The target was cathepsin L from Geodia barretti.

Target sequence: MSGSVAVPTGDEKELQAAVASVGPVAVAVDGRNKAFRYYSSGVYDASRCSSSNIQHAMVVTGYGTFSGKDYWLVKNSWGSHWGMEGYILMSRNQYNQCGIATDASYPTL

Starting antibody Fv, with its heavy chain (HC) and light chain (LC) each numbered sequentially: VH: QVQLQQSGAELSKPGASVKMSCKASGYDMDLGRMHWIKQRPGQGLEWIGYINPFFDKIEYNQNFKDKATLTADKSSSTAYMELSSLTSEDSAVYYCARLKGFEHYWGQGTTLTVSS VL: DIQLTQSPSSLAVSAGDNVTMSCKSSQSVLDSDLGEMLLAWYQQKPGQSPKLLIYWADERQSGVPDRFTGSGSGTDFTLTISRVQVEDLAIYYCHQYYGGDTFGGGTKLEIK

Computed backbone of the complex, before any changes:
């Protein structure tokens, strides 16, 4: 399989449009913070993560708003015991937090 | 302060049903699992099941799938458990609990007495 | 179902003693992606709700005295209480949250 479309770097509006139109979008985030490793529930709002030093691959599968906080619904690869049934709600529209939109892409075929 | 406040003690007759509540404050109950646990007098802890309101997911211990019904009301931050077809074996303290990683919070328990 | 077997079922010791109790799982509770054992230890004093002591097999919850130590790997887990105090009178339960949720049968600790 060749061909992929990159979401414009850091552009969460375009990431949202991509998720809405094609479904799952591959992303990488800065997942080094202990708060990420130990994430249990709620909208993740990390005070110390990089928007450029990203190393942890995940899949954005949706988005929404909960209790006034915009989020990305992101599937992690650490099984269903981690986070919210294997998902994390990551802050959306908070200055590309943890690099959620820094290296986002989806396949074409 | 995280608090799980459970409804008061219940006295019921065999064959009846009872519905007890667990009101959450200080955290967002809608974003995680609410567990229910049974403890008969002088006995250990027995997991009943959980409800996750965000994903509309409910999981039951097989031993309780025909006994317990779990629901939640997001607007009042309250989880409910209904026990049906009560017998003396259902006499116990019932806890609601948040049991995830380091987020472990227990309600004070609801005592159910089923007397014939 | 993942079964948890606790032993002994009860212990009677003097204040100041060290105690060790065991929890064995019928299958591994290691989450290899997270790198953590999904096992917790609870203390339940008479008339009280259970209180978390240890999570991820060996991580002490905030506010728990350092005389409580969790250890183990895979299927074999241990709670150690050094210099047992009178207020440690309780039943201790292990709990696995790797596959479903199950509790061990408990170990009753009696003082004097």
């Amino acid at each position: 399989m060749s061909g992929s479309v990159a979401v414009p770097t850091g552009d969460e509006k375009e990431l949202q449009a991509a998720v809405a139109s094609v479904g799952p979008v591959a992303v990488a985030v800065d997942g080094r913070n202990k708060a990420f490793r130990y994430y249990s529930s709620g909208v993740y709002d990390a005070s110390r993560c990089s928007s450029s030093n990203i190393q942890h691959a995940m899949v954005v599968t949706g988005y929404g708003t909960f209790s006034g906080k915009d989020y990305w619904l992101v599937k992690n690869s650490w099984g269903s015991h981690w986070g919210m049934e294997g998902y994390i709600l990551m802050s959306r529209n908070q200055y590309n937090q943890c690099g959620i939109a820094t290296d986002a892409s989806y396949p074409t075929l | 302060q995280v608090q799980l406040q459970q409804s008061g003690a219940e006295l019921s007759k065999p064959g009846a049903s009872v519905k007890m509540s667990c009101k959450a404050s200080g955290y967002d109950m809608d974003l995680g699992r609410m567990h229910w646990i049974k403890q008969r007098p002088g006995q250990g802890l027995e997991w009943i099941g959980y409800i996750n309101p965000f994903f509309d997911k409910i999981e039951y211990n097989q031993n309780f799938k025909d006994k317990a019904t779990l629901t939640a009301d997001k607007s009042s931050s309250t989880a409910y458990m209904e026990l049906s077809s009560l017998t003396s074996e259902d006499s116990a303290v019932y806890y609601c609990a948040r049991l995830k990683g380091f987020e472990h919070y227990w309600g004070q328990g609801t005592t159910l007495t089923v007397s014939s | 179902d993942i079964q948890l077997t606790q032993s002994p079922s009860s212990l009677a010791v003097s204040a100041g003693d060290n105690v060790t109790m065991s929890c064995k799982s019928s299958q591994s509770v290691l989450d290899s992606d997270l790198g953590e054992m999904l096992l917790a230890w609870y203390q339940q004093k008479p008339g009280q709700s259970p209180k978390l002591l240890i999570y991820w097999a060996d991580e002490r919850q905030s506010g728990v005295p350092d005389r409580f130590t969790g250890s183990g790997s895979g299927t074999d887990f241990t709670l150690t209480i050094s210099r047992v105090q009178v207020e440690d009178l309780a039943i201790y339960y292990c709990h696995q949250y790797y596959g479903g949720d199950t509790f061990g049968g408990g170990t009753k600790l009696e003082i004097k």

All structures, and every verdict on whether a change helped, hurt or preserved binding, were computed rather than measured.

## Mutant 1: HC L31F and F102D

HC Leu31, in CDR-H1, lay against target Gly42, Phe66 and Met84, while HC Phe102, in CDR-H3, rested on target Tyr38. With L31F and F102D made together, binding was predicted to be poorer, so the starting sequence remained the working design.

Neither new residue held a steady contact, and HC Arg98 lost its hydrogen bond to target Ser40. Lost hydrophobic packing was the likely cause, though the blame could not be assigned to either substitution alone.

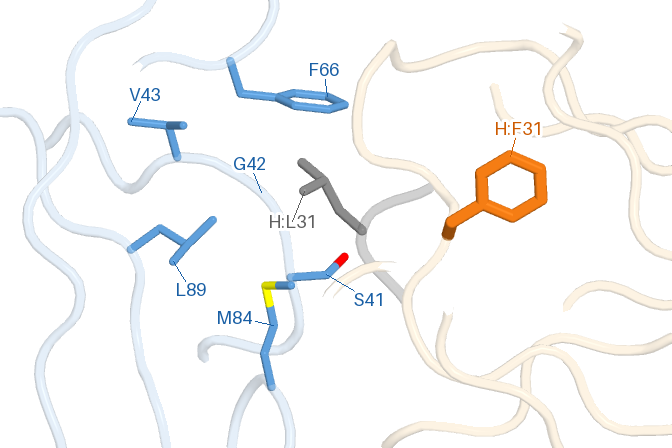
HC L31F, with the old side chain in gray, the new one in orange and target residues, including Gly42, Phe66 and Met84, in blue. Each close-up shows one of several predicted models, with close polar atoms joined by dashes; the text counts only contacts that most of the models share.

## Mutant 2: HC G101Y

HC Gly101, in CDR-H3, had no stable contact with the target. After G101Y, the predicted affinity was higher, and this mutant became the working design.

The new tyrosine packed against target Tyr38, as did LC Tyr55, and HC Phe54 reached target Phe66. LC Asp33 and Leu34 let go of target Trp78 and Trp82, respectively. The ring probably helped by supplying aromatic surface where glycine had no side chain to offer.

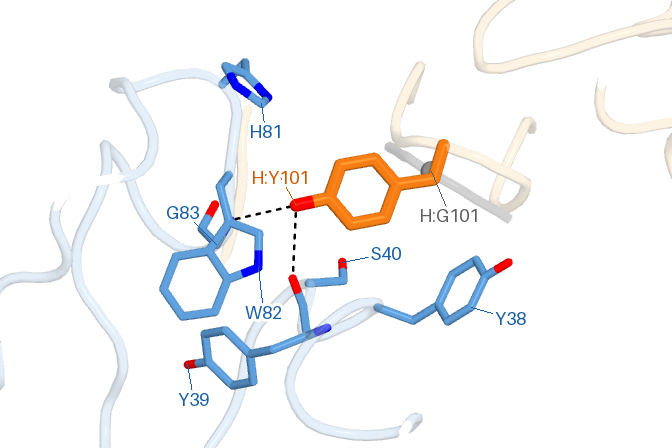
HC G101Y near target Tyr38, Tyr39, Ser40 and Gly83.

## Mutant 3: HC N52W

HC Asn52, in CDR-H2, formed a hydrogen bond with target Glu85. For predicted binding, N52W was very harmful, and it was dropped.

The antibody could no longer be placed on the target with confidence, so there were no new contacts to interpret. One possibility is that tryptophan was too bulky to fit beside target Glu85.

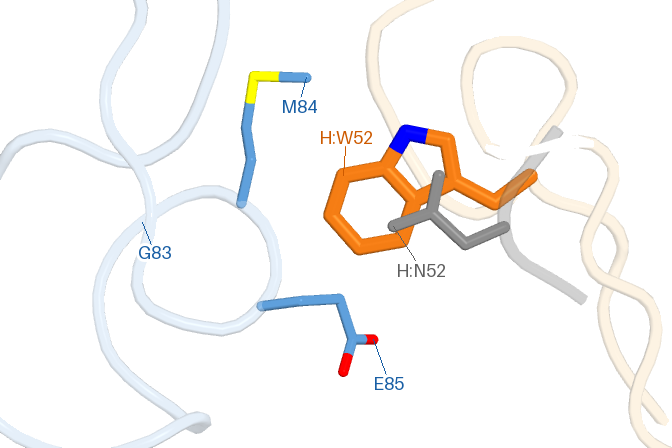
HC N52W with target Gly83, Met84 and Glu85.

## Mutant 4: HC D30E and LC G35K

HC Asp30, in CDR-H1, touched target Phe66, whereas LC Gly35, in CDR-L1, had no lasting contact. The sequence containing HC D30E and LC G35K was predicted to bind much more tightly, and both substitutions entered the working design.

HC Glu30 still lay against target Phe66, and LC Lys35 found no steady partner. Elsewhere, HC Asn52 gained packing with target Glu85, LC Asp33 returned to target Trp78, and HC Phe54 left target Phe66. These modest shifts did not explain so large a gain, and neither substitution was tested alone.

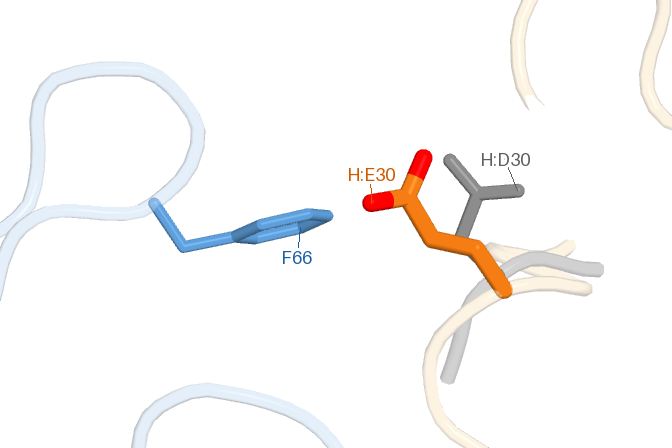
HC D30E beside target Phe66.

## Mutant 5: HC N52L

HC Asn52 now both packed against target Glu85 and hydrogen-bonded to it. Relative to the working design, N52L made the modelled interaction neither appreciably stronger nor weaker, and asparagine stayed.

Leucine kept the packing without the hydrogen bond. Among other shifts, HC Leu31 reached target Leu89 and HC Tyr101 reached target Tyr39, while HC Lys57 lost its packing with target Glu85. Taken with the tryptophan result, this suggested that modest size mattered more here than hydrogen bonding.

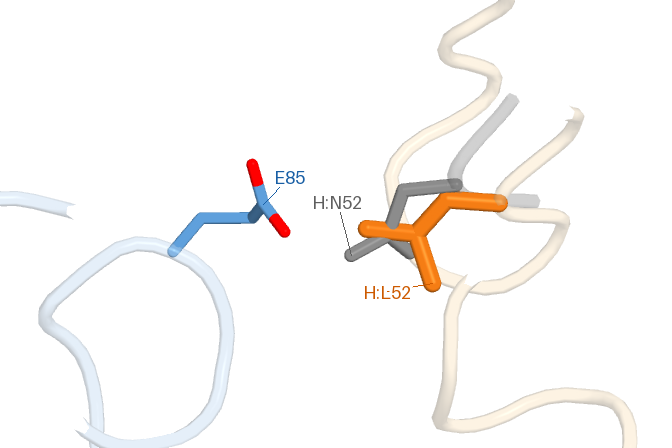
HC N52L beside target Glu85.

## Mutant 6: HC L31I

HC Leu31 sat against target Phe66 and Met84. When binding was computed for the L31I mutant, the result was a large loss relative to the working design, which kept its leucine.

Isoleucine touched the same residues and added target Ser41, while HC Lys57 stopped packing against target Glu85. The contacts alone did not account for the size of the loss. Isoleucine branches closer to the backbone than leucine, which may have suited this loop poorly.

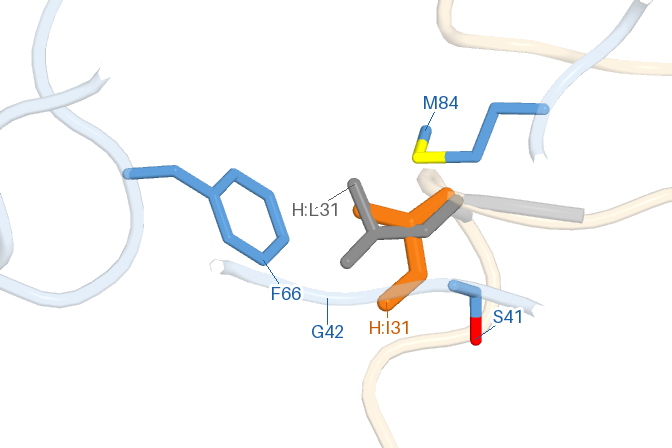
HC L31I among target Ser41, Gly42, Phe66 and Met84.

## Mutant 7: LC L34P

LC Leu34, in CDR-L1, leaned on target Arg37 and Trp78 and made a backbone hydrogen bond to that arginine. With L34P in place, binding was expected to be comparable, and the substitution was not adopted.

Proline, which has no backbone NH, lost the hydrogen bond but nestled against target Arg37, Tyr38 and Trp82. The new packing may have offset what was given up.

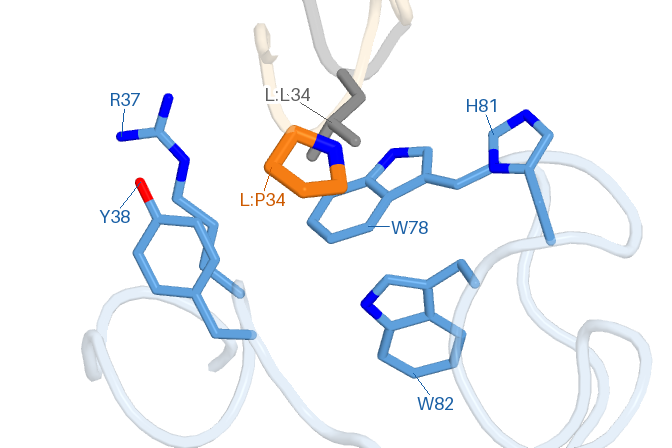
LC L34P with target Arg37, Tyr38, Trp78 and Trp82.

## Mutant 8: LC L34N

L34N put a small polar side chain where the same LC leucine met target Arg37 and Trp78. After this substitution, the computed affinity was about the same, and leucine again stayed.

Asparagine preserved the backbone hydrogen bond to target Arg37 but gave up the packing, roughly the reverse of proline. Neither kind of contact seemed essential by itself.

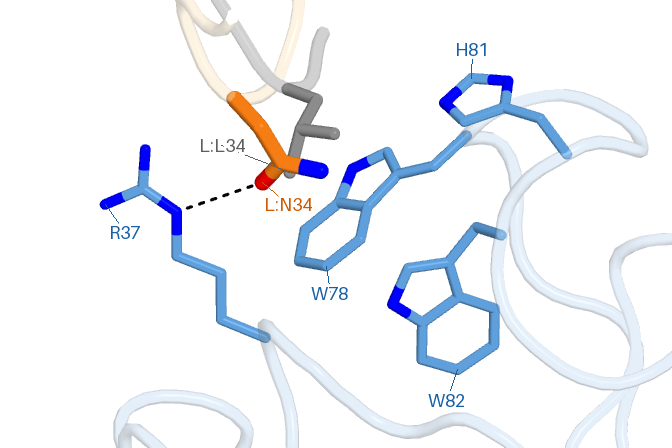
LC L34N with target Arg37, Trp78, His81 and Trp82.

## Mutant 9: HC D28N

HC Asp28, in CDR-H1, rested against target Phe66, and D28N removed its charge with little change in shape. For binding, this was predicted to be very harmful, so the working design was unchanged.

Asparagine still touched target Phe66, but packing was lost between HC Asn52 and target Glu85, and between LC Asp33 and target Trp78. The aspartate had no salt bridge to lose, so its charge may have acted through longer-range electrostatics or the shape of the loop.

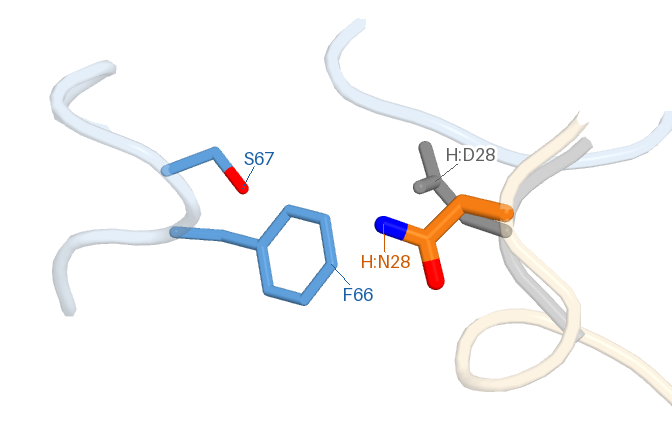
HC D28N near target Phe66 and Ser67.

## Mutant 10: LC Y97N

LC Tyr97, in CDR-L3, only grazed target His81. The sequence containing Y97N was modelled as binding with essentially unchanged tightness, and it was not carried forward.

Asparagine made similarly faint contact with that histidine. The aromatic ring had apparently contributed little to the interface.

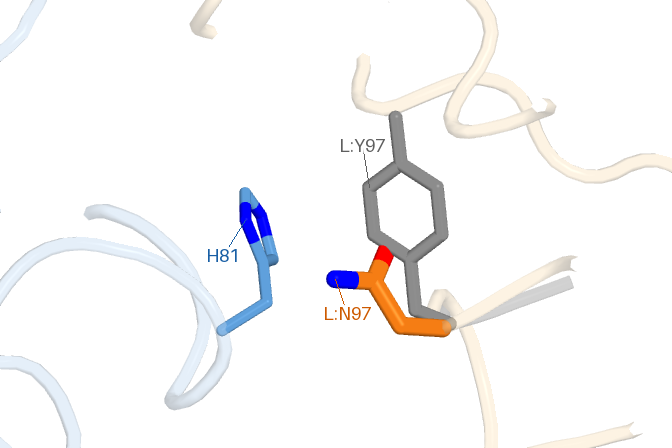
LC Y97N near target His81.

## Mutant 11: HC D28F and L31V

HC Asp28 and Leu31 both contacted target Phe66, and the leucine also met target Met84. Relative to the working design, D28F with L31V made the predicted interaction much weaker, and the pair was discarded.

HC Phe28 found no stable contact, and HC Val31 merely brushed target Ser41. HC Asn52 and Lys57 also lost packing with target Glu85, and new LC contacts with target His81 and Trp82 did not make up the difference. Either substitution could have been responsible, since removing the charge at HC 28 and branching near the backbone at HC 31 had each accompanied an earlier loss.

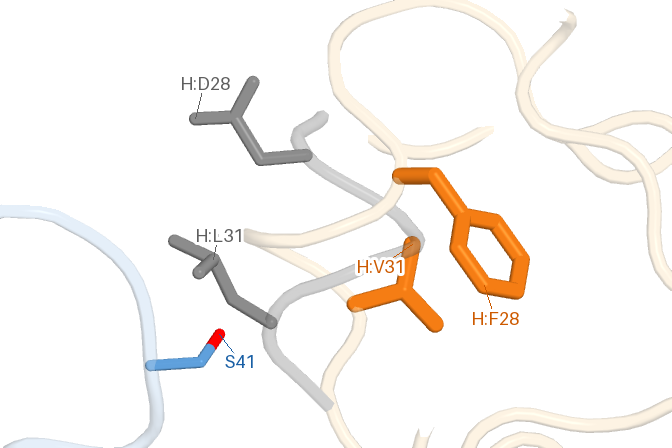
HC D28F and L31V with target Ser41, the old binder overlaid on the new pose.

## Mutant 12: LC D33H

LC Asp33, in CDR-L1, lay against target Trp78. Binding was computed for the D33H mutant, and the result was a gain, making this the new working design.

Histidine kept the contact with target Trp78, while LC Leu34 shifted from that residue to target Tyr38. HC Tyr101 gained packing with target Tyr39, and LC Tyr98 made a backbone hydrogen bond to target His81. An imidazole ring is plausibly a better neighbour for tryptophan than a carboxylate, although the surrounding adjustments may also have helped.

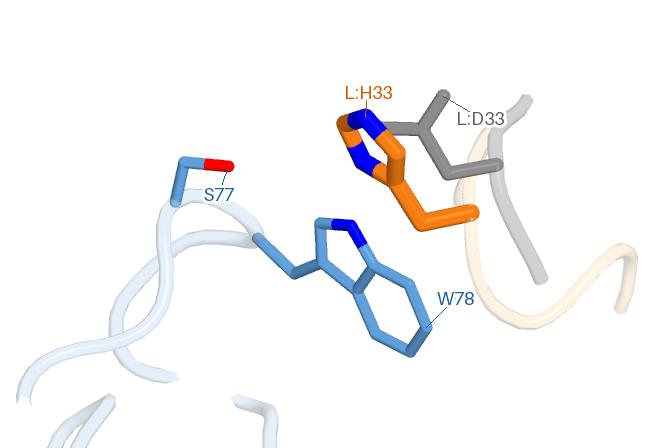
LC D33H with target Ser77 and Trp78, the old binder overlaid on the new pose.

## Mutant 13: HC Y101V

By now, HC Tyr101 packed against target Tyr38, Tyr39 and Ser40 and hydrogen-bonded to the backbone of target Tyr39 and Gly83. With Y101V, binding was expected to be poorer, and tyrosine was retained.

Valine made no steady contact. HC Arg98 and Glu103 lost their hydrogen bonds to target Ser40, and LC Leu34 lost its bond to target Arg37, though the LC gained contacts with target Trp78 and His81. Like glycine before it, valine probably lacked the reach to engage this patch, and it had no hydroxyl to offer.

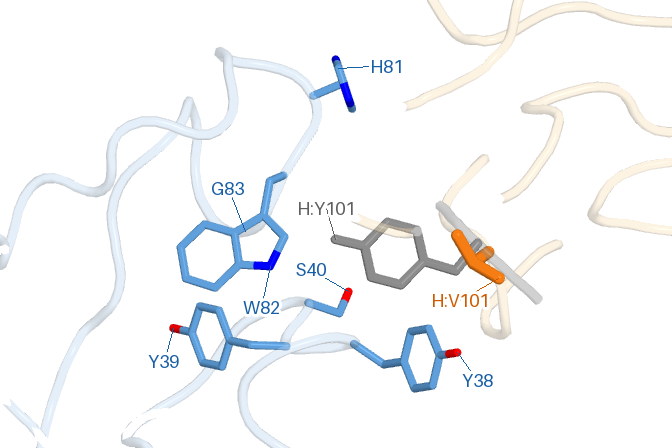
HC Y101V near target Tyr38, Tyr39, Ser40 and Gly83.

## Mutant 14: HC D28N on a new background

HC Asp28 still touched target Phe66 when D28N was tried again, now alongside LC His33. After the substitution, the predicted affinity was lower, and aspartate stayed.

Asparagine again held the contact with target Phe66. At target His81, LC Asp31 gained packing and LC Tyr98 lost its backbone hydrogen bond. A loss on both backgrounds, with different distant effects, strengthened the inference that the carboxylate itself mattered.

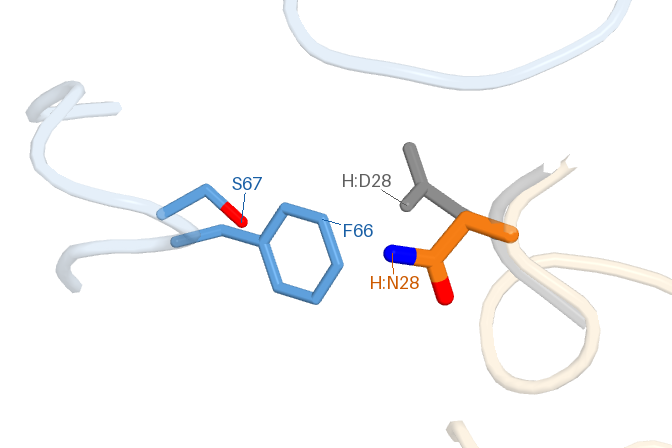
HC D28N alongside target Phe66 and Ser67.

## Mutant 15: LC E36Q

LC Glu36, in CDR-L1, had begun in a salt bridge with target Arg37 but now hydrogen-bonded to target Tyr38. For predicted binding, E36Q was of little consequence, and it was not kept.

Glutamine only skimmed target Tyr38. LC His33 gained a hydrogen bond to target Trp78, while LC Leu34 lost its backbone bond to target Arg37. The charge seemed dispensable here, or else these changes balanced out.

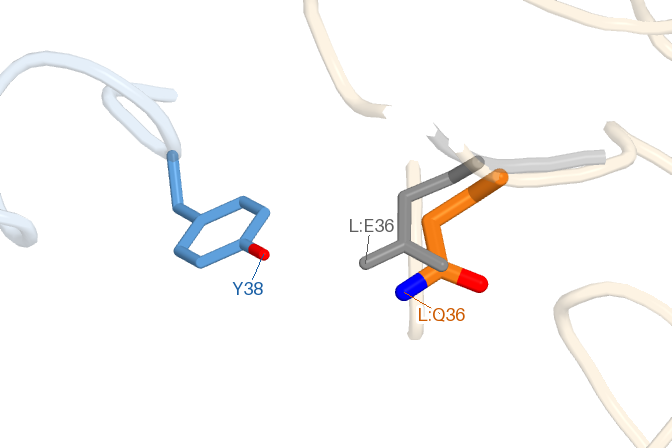
LC E36Q beside target Tyr38.

## What this target wants from a binder

The best design carried HC D30E and G101Y with LC D33H and G35K. It was predicted to bind far better than the start, with a confidently modelled interface.

Final sequence: VH: QVQLQQSGAELSKPGASVKMSCKASGYDMELGRMHWIKQRPGQGLEWIGYINPFFDKIEYNQNFKDKATLTADKSSSTAYMELSSLTSEDSAVYYCARLKYFEHYWGQGTTLTVSS VL: DIQLTQSPSSLAVSAGDNVTMSCKSSQSVLDSHLKEMLLAWYQQKPGQSPKLLIYWADERQSGVPDRFTGSGSGTDFTLTISRVQVEDLAIYYCHQYYGGDTFGGGTKLEIK

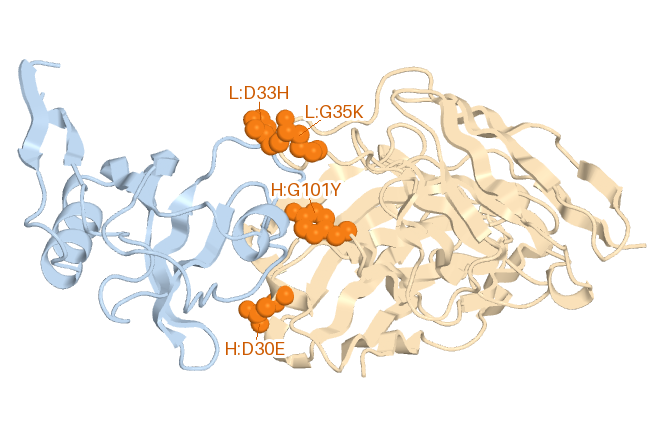
The whole final complex, with the target in pale blue, the binder in pale orange and side chains that differ from the start as orange spheres.

The predictions favored aromatic rings against the target's own: tyrosine at HC 101 beside target Tyr38 and Tyr39, and histidine at LC 33 against target Trp78. Near target Phe66, they favored aspartate at HC 28 and leucine at HC 31. HC Glu30 and LC Lys35 were supported only as a pair.

Other contacts in the final model were never tested by substitution. HC Arg33 and Lys57 formed salt bridges with target Glu85, HC Phe54 and Phe55 covered the hydrophobic patch around target Met84, and HC Arg98, Lys100 and Glu103 gathered around target Ser40.

LC 34, 36 and 97 tolerated the replacements tried, and HC 52 accepted asparagine or leucine. The predictions argued against tryptophan at HC 52, a small residue at HC 101, and even conservative swaps such as asparagine at HC 28 or isoleucine at HC 31.